The binder covers a largely hydrophobic patch beside the last strand of its target, a Rieske-like [2Fe-2S] domain-containing protein from Trebouxiaceae. All structures and binding effects described here are computed, not measured.

Target sequence: MLYKSGDSYFCSAPNSTAYQFPLSDARVHLRGGKPAIEVPFDGTVYDLQSGKVLEWCPKNNPLRFVLGSLKAKATQEDLQVFPAEVEDGAILVKFG

Starting binder: GNLDDETYYFYVLLRTGPTKRYKIEIRRIGNKYYVIIKKENLSDEELSDAMDIAIEIAEKLQQ

A model of the two together, with the target as the first chain:
């Protein structure tokens, strides 16, 4: 999954870690001036630079109360991110 | 070198926008793979679609 924030590009695995939800519909936002992504389904938030979980399945609406309760004792799993850079009008992503 | 550097080309169908065949380039340098996506004439949504396909291919190449 490729994201743009300002002039920078970020790349991650295509699906979220809690419920394997497609990140194609996820929105990038700034959190403390850093790019973050919120999963529309369960509300999990990752830091886009590191992939670390910032919020894990928060109980901030009736559906998410159920989804968060089912994951409350699960091991939190960071999002896999890939280093991305721009070179000569191309986006290069290091994998592996 | 032959053992350290390889380039793979894949033609894929993008799922977004006016569907077109897109040529994906994957380079292997040593033990790392690099996915290269050219930005020209693709929307942000198309670029992300191409990148997702390319990552899936790169994961299979590592297996």
């Amino acid at each position: 999954m490729l994201y743009k924030s300002g002039d920078s590009y970020f790349c991650s695995a295509p699906n979220s870690t809690a419920y394997q939800f497609p990140l194609s519909d996820a929105r990038v936002h700034l959190r403390g001036g850093k790019p973050a992504i919120e999963v529309p389904f369960d509300g999990t938030v990752y830091d886009l630079q590191s992939g670390k979980v910032l919020e894990w399945c928060p109980k901030n609406n009736p559906l998410r109360f159920v989804l968060g309760s089912l994951k409350a004792k699960a091991t939190q799993e960071d999002l896999q991110v890939f280093p991305a850079e721009v070179e000569d009008g191309a986006i290069l992503v290091k994998f592996g | 070198g032959n053992l350290d550097d390889e380039t793979y080309y894949f033609y894929v169908l993008l799922r977004t926008g006016p569907t077109k065949r897109y040529k994906i380039e994957i380079r292997r340098i040593g033990n790392k793979y690099y996915v290269i996506i050219k930005k020209e004439n693709l929307s942000d949504e198309e670029l992300s679609d191409a990148m997702d396909i390319a990552i899936e291919i790169a994961e299979k190449l590592q297996q």

The binder's third strand pairs with the target's backbone from Gly89 to Phe95, while its helix lies across the target's Met1, Leu2, Cys11 and Phe95. Each mutant alters the binder and is compared with the working design, the best so far.

What happens with Y34L, I37S, K39E and L47Y together? Strand residues Tyr34 and Ile37 meet the target's Lys94 and Ile91, loop residue Lys39 touches its Tyr9, Gly89 and Ile91, and Leu47 in the helix grazes its Leu2 and Ile91. The mutant ranks lower and cannot be placed reliably. Added polarity near target Ile91 may contribute.

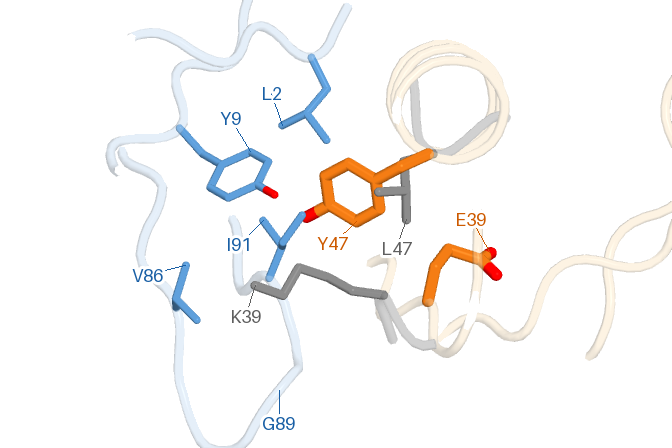
K39E and L47Y, overlaid on the earlier pose near target Leu2, Tyr9 and Ile91, with old side chains gray, new ones orange and target residues blue. In every panel, a dashed line is a polar contact in that particular model; the description keeps to bonds found in a majority of the models.

How about K32A, Y33F, Y34I and V35N, all in the strand? Lys32 contacts the target's Lys94 and Gly96, Tyr34 touches its Lys94, and Tyr33 and Val35 pair with its Phe95 and Val93 backbone. This set is expected to hurt. Its position is uncertain, perhaps partly because asparagine suits strands less than valine.

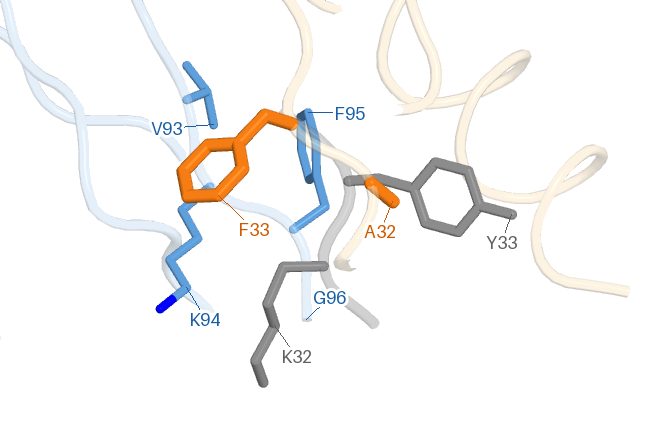
K32A and Y33F beside target Val93 through Gly96.

Does combining Y33L, I37T, D52E and I55V help? Tyr33 and Ile37 pair with the target strand; in the helix, Asp52 hydrogen-bonds to target Met1's backbone and Ile55 meets target Phe82 and Phe95. The combination is predicted to impair binding. No dependable arrangement emerges, so the cause stays open.

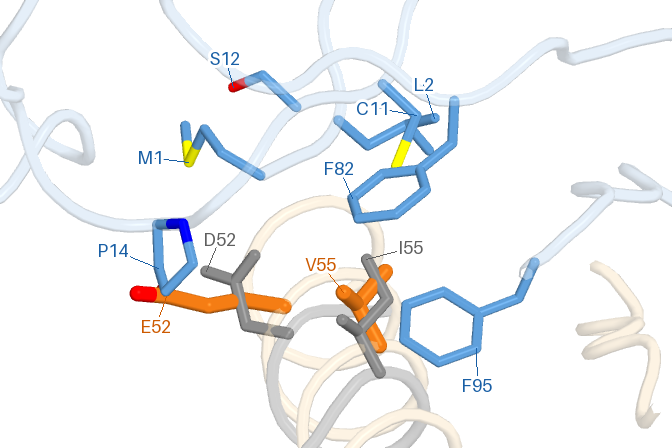
I55V and D52E, overlaid on the earlier pose near target Met1, Phe82 and Phe95.

What follows from Y34W, K39M, I55L and E59R? Tyr34 rests on the target's Lys94, Lys39 by its Tyr9, Gly89 and Ile91, and helix residues Ile55 and Glu59 on its Phe95. This mutant ranks higher and becomes the working design. Trp34 adds target Val93, while Met39 adds target Val86 and Ala90 and keeps the backbone bond to Gly89. Leu55 and Arg59 retain their predecessors' partners. Broader hydrophobic coverage is a plausible reason, though no substitution is isolated.

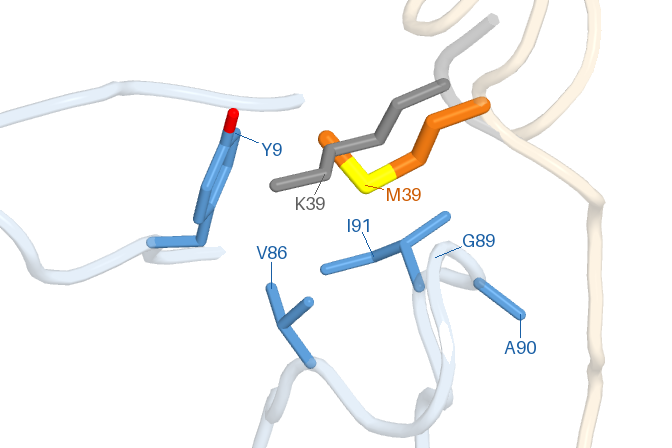
K39M among target Tyr9, Val86, Gly89, Ala90 and Ile91.

Where do Y33H and L47F lead? Tyr33 pairs with and leans on target Phe95, and Leu47 sits against target Leu2 and Ile91. The pair is predicted to be severely damaging. The binder has no clear placement; either a more polar ring at 33 or crowding at 47 could be responsible.

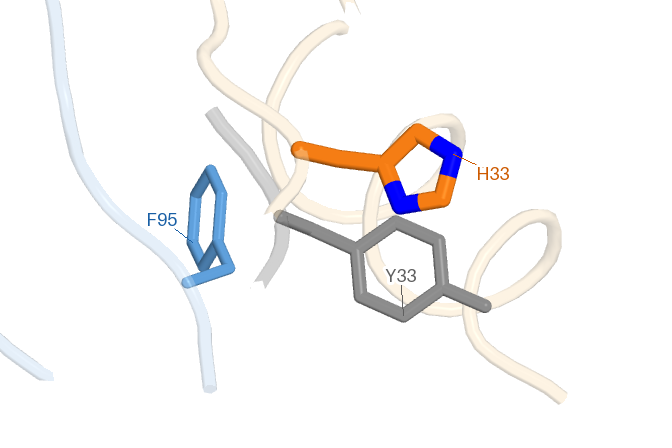
Y33H next to target Phe95.

And Y33E with R59V? Both original residues touch target Phe95, one from the strand and one from the helix. The mutant ranks far lower and lacks a trustworthy binding geometry. Replacing an aromatic ring with a charge while shortening residue 59 may leave that phenylalanine poorly covered.

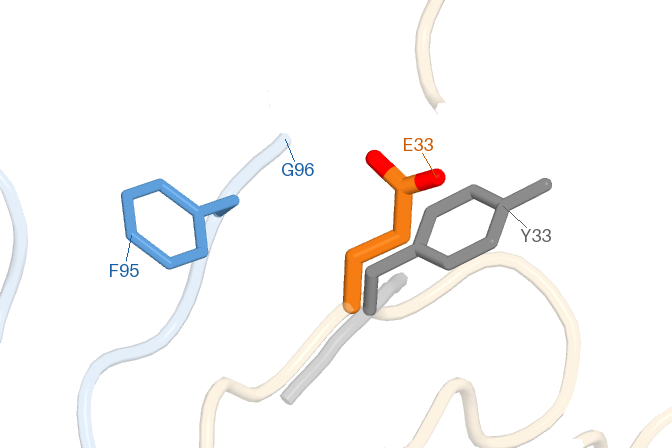
Y33E near target Phe95 and Gly96.

What does K32T do alone? Lys32 lies against target Lys94 and hydrogen-bonds to the backbone of target Gly96. The substitution is expected to help and is carried forward. Thr32 keeps only the Lys94 contact, while binder Met51 gains target Cys11, Leu55 leaves target Phe95, and Ser48 loses its bond to target Leu2. Threonine's preference for strands, or removal of a positive charge beside a target lysine, may outweigh the losses.

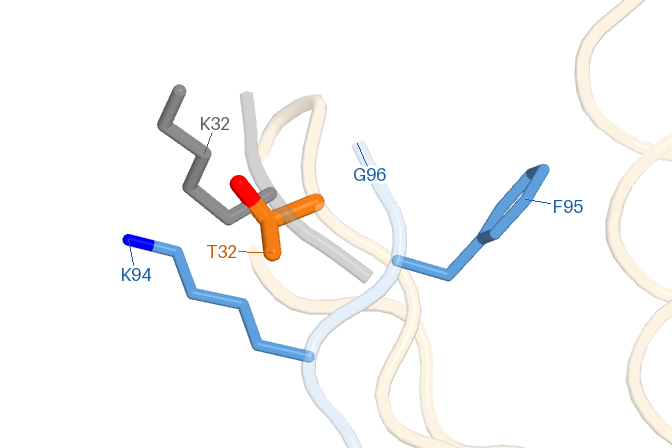
K32T beside target Lys94, Phe95 and Gly96.

How do T32Q, Y33F, V35Y and S48F fare? Thr32 touches the target's Lys94, Tyr33 and Val35 pair with its strand, and Ser48 in the helix skims its Met1 and Leu2. Together they are predicted to impair binding greatly. Docking is unresolved, possibly because the new rings at 35 and 48 need too much room.

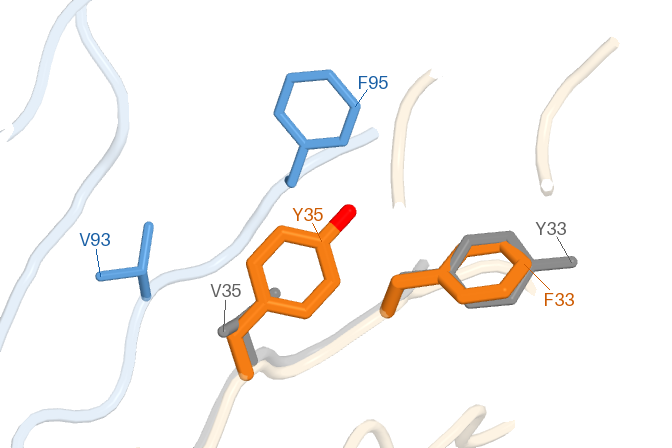
V35Y and Y33F opposite target Val93 and Phe95.

What of Y33A, V35T, I37V and L55V? The strand residues pair with the target's Phe95, Val93 and Ile91, and Leu55 contacts its Phe82. This mutant is expected to hurt badly, and no reliable complex results. Each replacement is smaller or more polar, which may deplete the hydrophobic layer between the proteins.

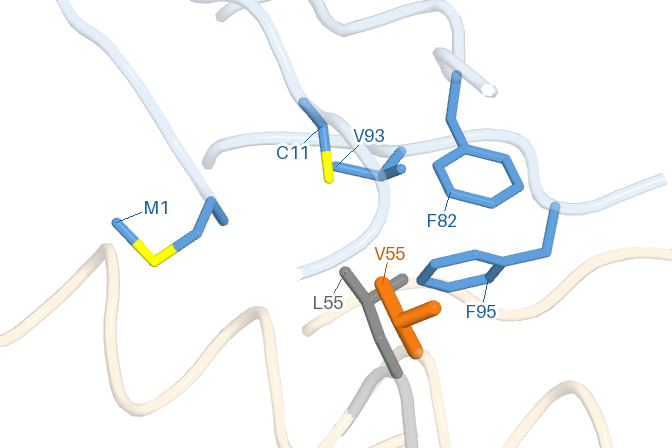
L55V near target Cys11, Phe82 and Phe95.

Does Q62A matter? Gln62, at the end of the helix, touches target Phe95. The substitution is predicted to be tolerated, with about the same ranking, and is not kept. Alanine still reaches Phe95, suggesting that the amide contributes little.

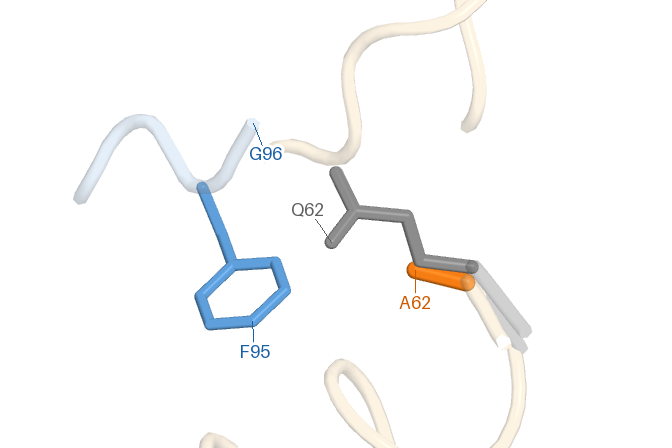
Q62A by target Phe95 and Gly96.

How does M39F compare? Met39 nestles against the target's Tyr9, Gly89, Ala90 and Ile91. The mutant ranks lower. Phe39 keeps these contacts and the backbone bond, and also reaches target Val86, so lost contacts do not explain the result. A rigid ring may fit less comfortably than flexible methionine.

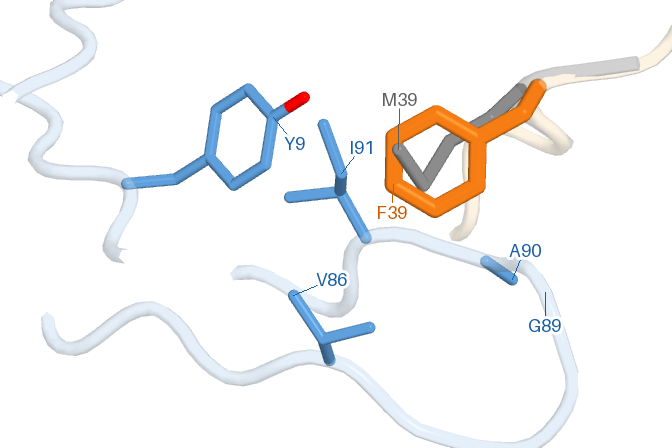
M39F among target Tyr9, Val86, Ala90 and Ile91.

What changes with V35S? Val35 pairs with target Val93 through its backbone. This single substitution is predicted to be highly damaging. Ser35 preserves the pairing, and both it and binder Leu55 now touch target Phe95. Valine's branched, nonpolar side chain probably supports the strand and its hydrophobic surroundings in a way serine cannot.

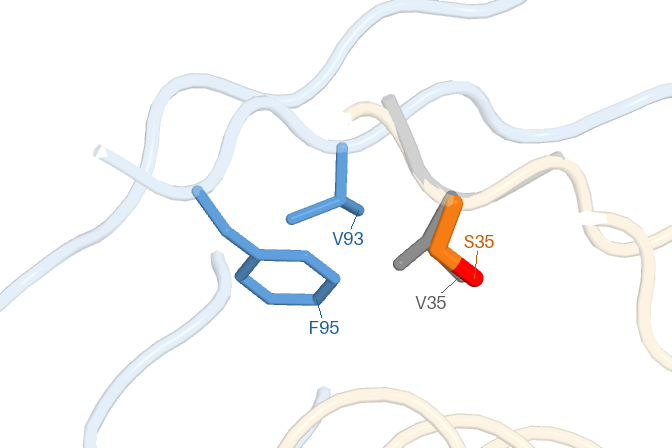
V35S opposite target Val93 and Phe95.

What is the effect of S48K? Ser48 makes only glancing contact with target Met1 and Leu2. Lysine is predicted to improve binding and joins the working design. It lies along target Met1 and hydrogen-bonds to target Ser24's backbone, while binder Leu55 takes over target Cys11 from Met51. A long chain with a polar tip seems to suit this edge of the patch.

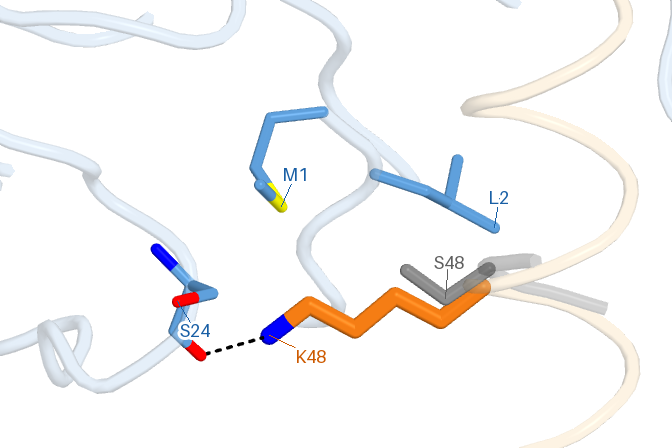
S48K near target Met1, Leu2 and Ser24.

What about T16V with L55I? Thr16, in a loop, has no lasting target contact, and Leu55 touches target Cys11. The pair is expected to hurt. Ile55 keeps Cys11 and adds target Phe95, while Val16 stays off the interface, so contacts offer no explanation. Isoleucine's weaker preference for helices, or an effect on the loop, might.

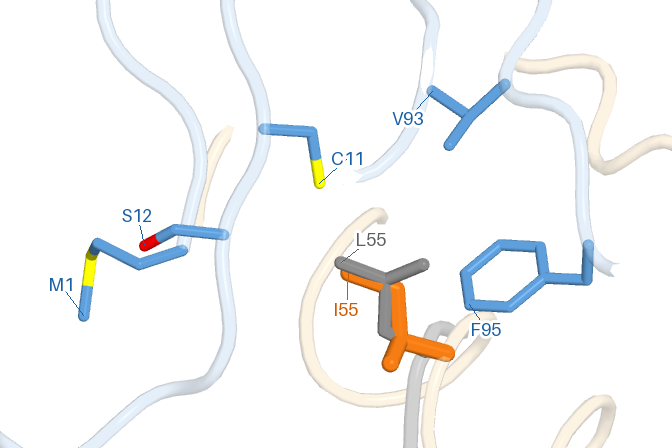
L55I near target Cys11, Val93 and Phe95.

How does T16S with D52S turn out? Thr16 lies away from the target, and Asp52 rests against target Met1. This mutant is predicted to be advantageous, and both substitutions stay. Ser16 remains uninvolved, Ser52 only brushes Met1, and binder Met51 regains target Cys11. Removing a charge beside nonpolar residues may help, but the two effects cannot be separated.

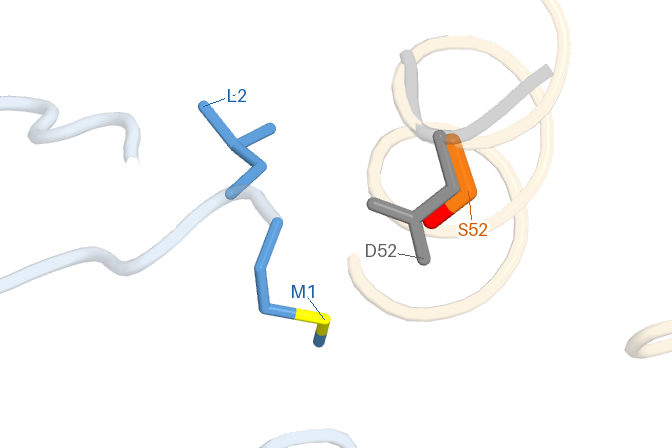
D52S beside target Met1 and Leu2.

What comes of I37S and K48A? Ile37 pairs with target Ile91, and Lys48 covers target Met1 and Leu2. The mutant ranks far lower, with no convincing placement. Both substitutions remove nonpolar surface, which may loosen the strand and helix together.

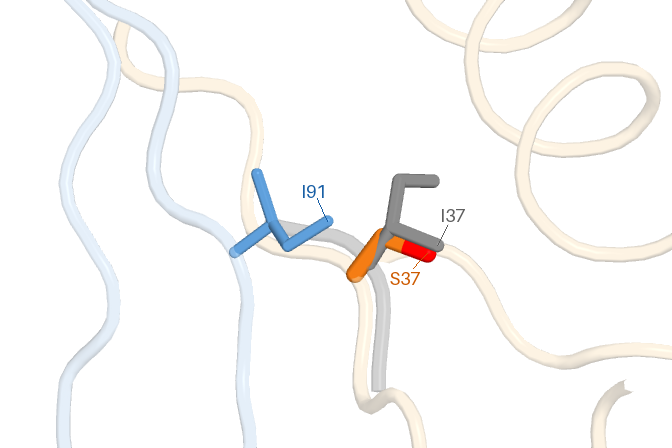
I37S opposite target Ile91.

How do L3P, W34Y, K38P and E40K perform? Leu3 has no persistent target contact, Trp34 spans the target's Leu92, Val93 and Lys94, and Lys38 and Glu40 lightly touch its Gly89. The set is predicted to impair binding. Tyr34 retains only Lys94, and the others keep their slight or absent contacts. Reduced coverage at 34 or a strand-disrupting proline at 38 may outweigh gains elsewhere, including a salt bridge from binder Asp44 to target Lys4.

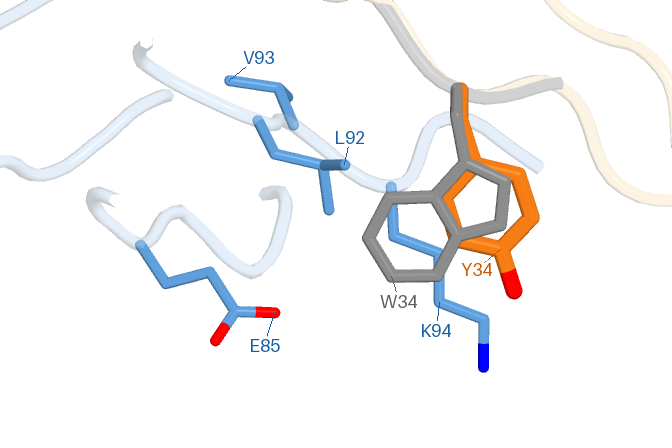
W34Y against target Leu92, Val93 and Lys94.

The best design carries T16S, K32T, Y34W, K39M, S48K, D52S, I55L and E59R. It ranks far higher than the start, and its interface is predicted with confidence.

Final binder: GNLDDETYYFYVLLRSGPTKRYKIEIRRIGNTYWVIIKMENLSDEELKDAMSIALEIARKLQQ

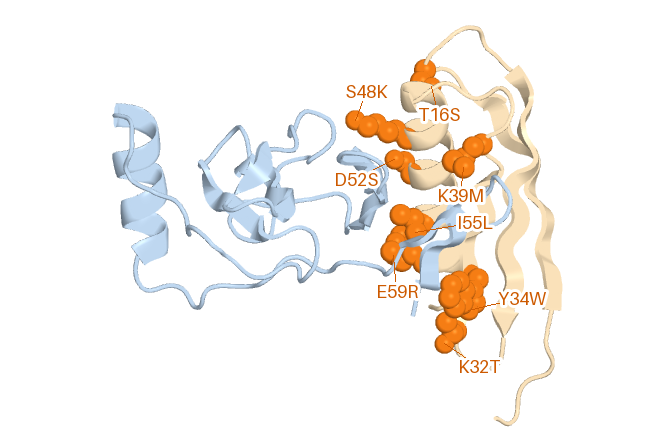
The final complex, with the target pale blue, the binder pale orange and changed side chains as orange spheres.

The predictions favor a binder strand that pairs with the target's Phe95, Val93 and Ile91 through Tyr33, Val35 and Ile37. Evidence for a branched, nonpolar residue is clearest at 35; every replacement at 33 or 37 ranks lower, but always alongside other substitutions. Threonine is preferred to lysine at 32, and methionine to phenylalanine at 39. Tryptophan's broad ring at 34 appears useful, though it is never tested alone.

On the binder's helix, the models favor a long lysine at 48 over target Met1 and Leu2, with nonpolar Leu47, Met51 and Leu55 covering the target's Ile91, Val93 and Cys11. Ala58 and Arg59 flank target Phe95, and position 62 accepts alanine. They argue against small polar residues at 35 and 37, probably against proline in the pairing strand, and against assuming that extra contacts mean a better fit.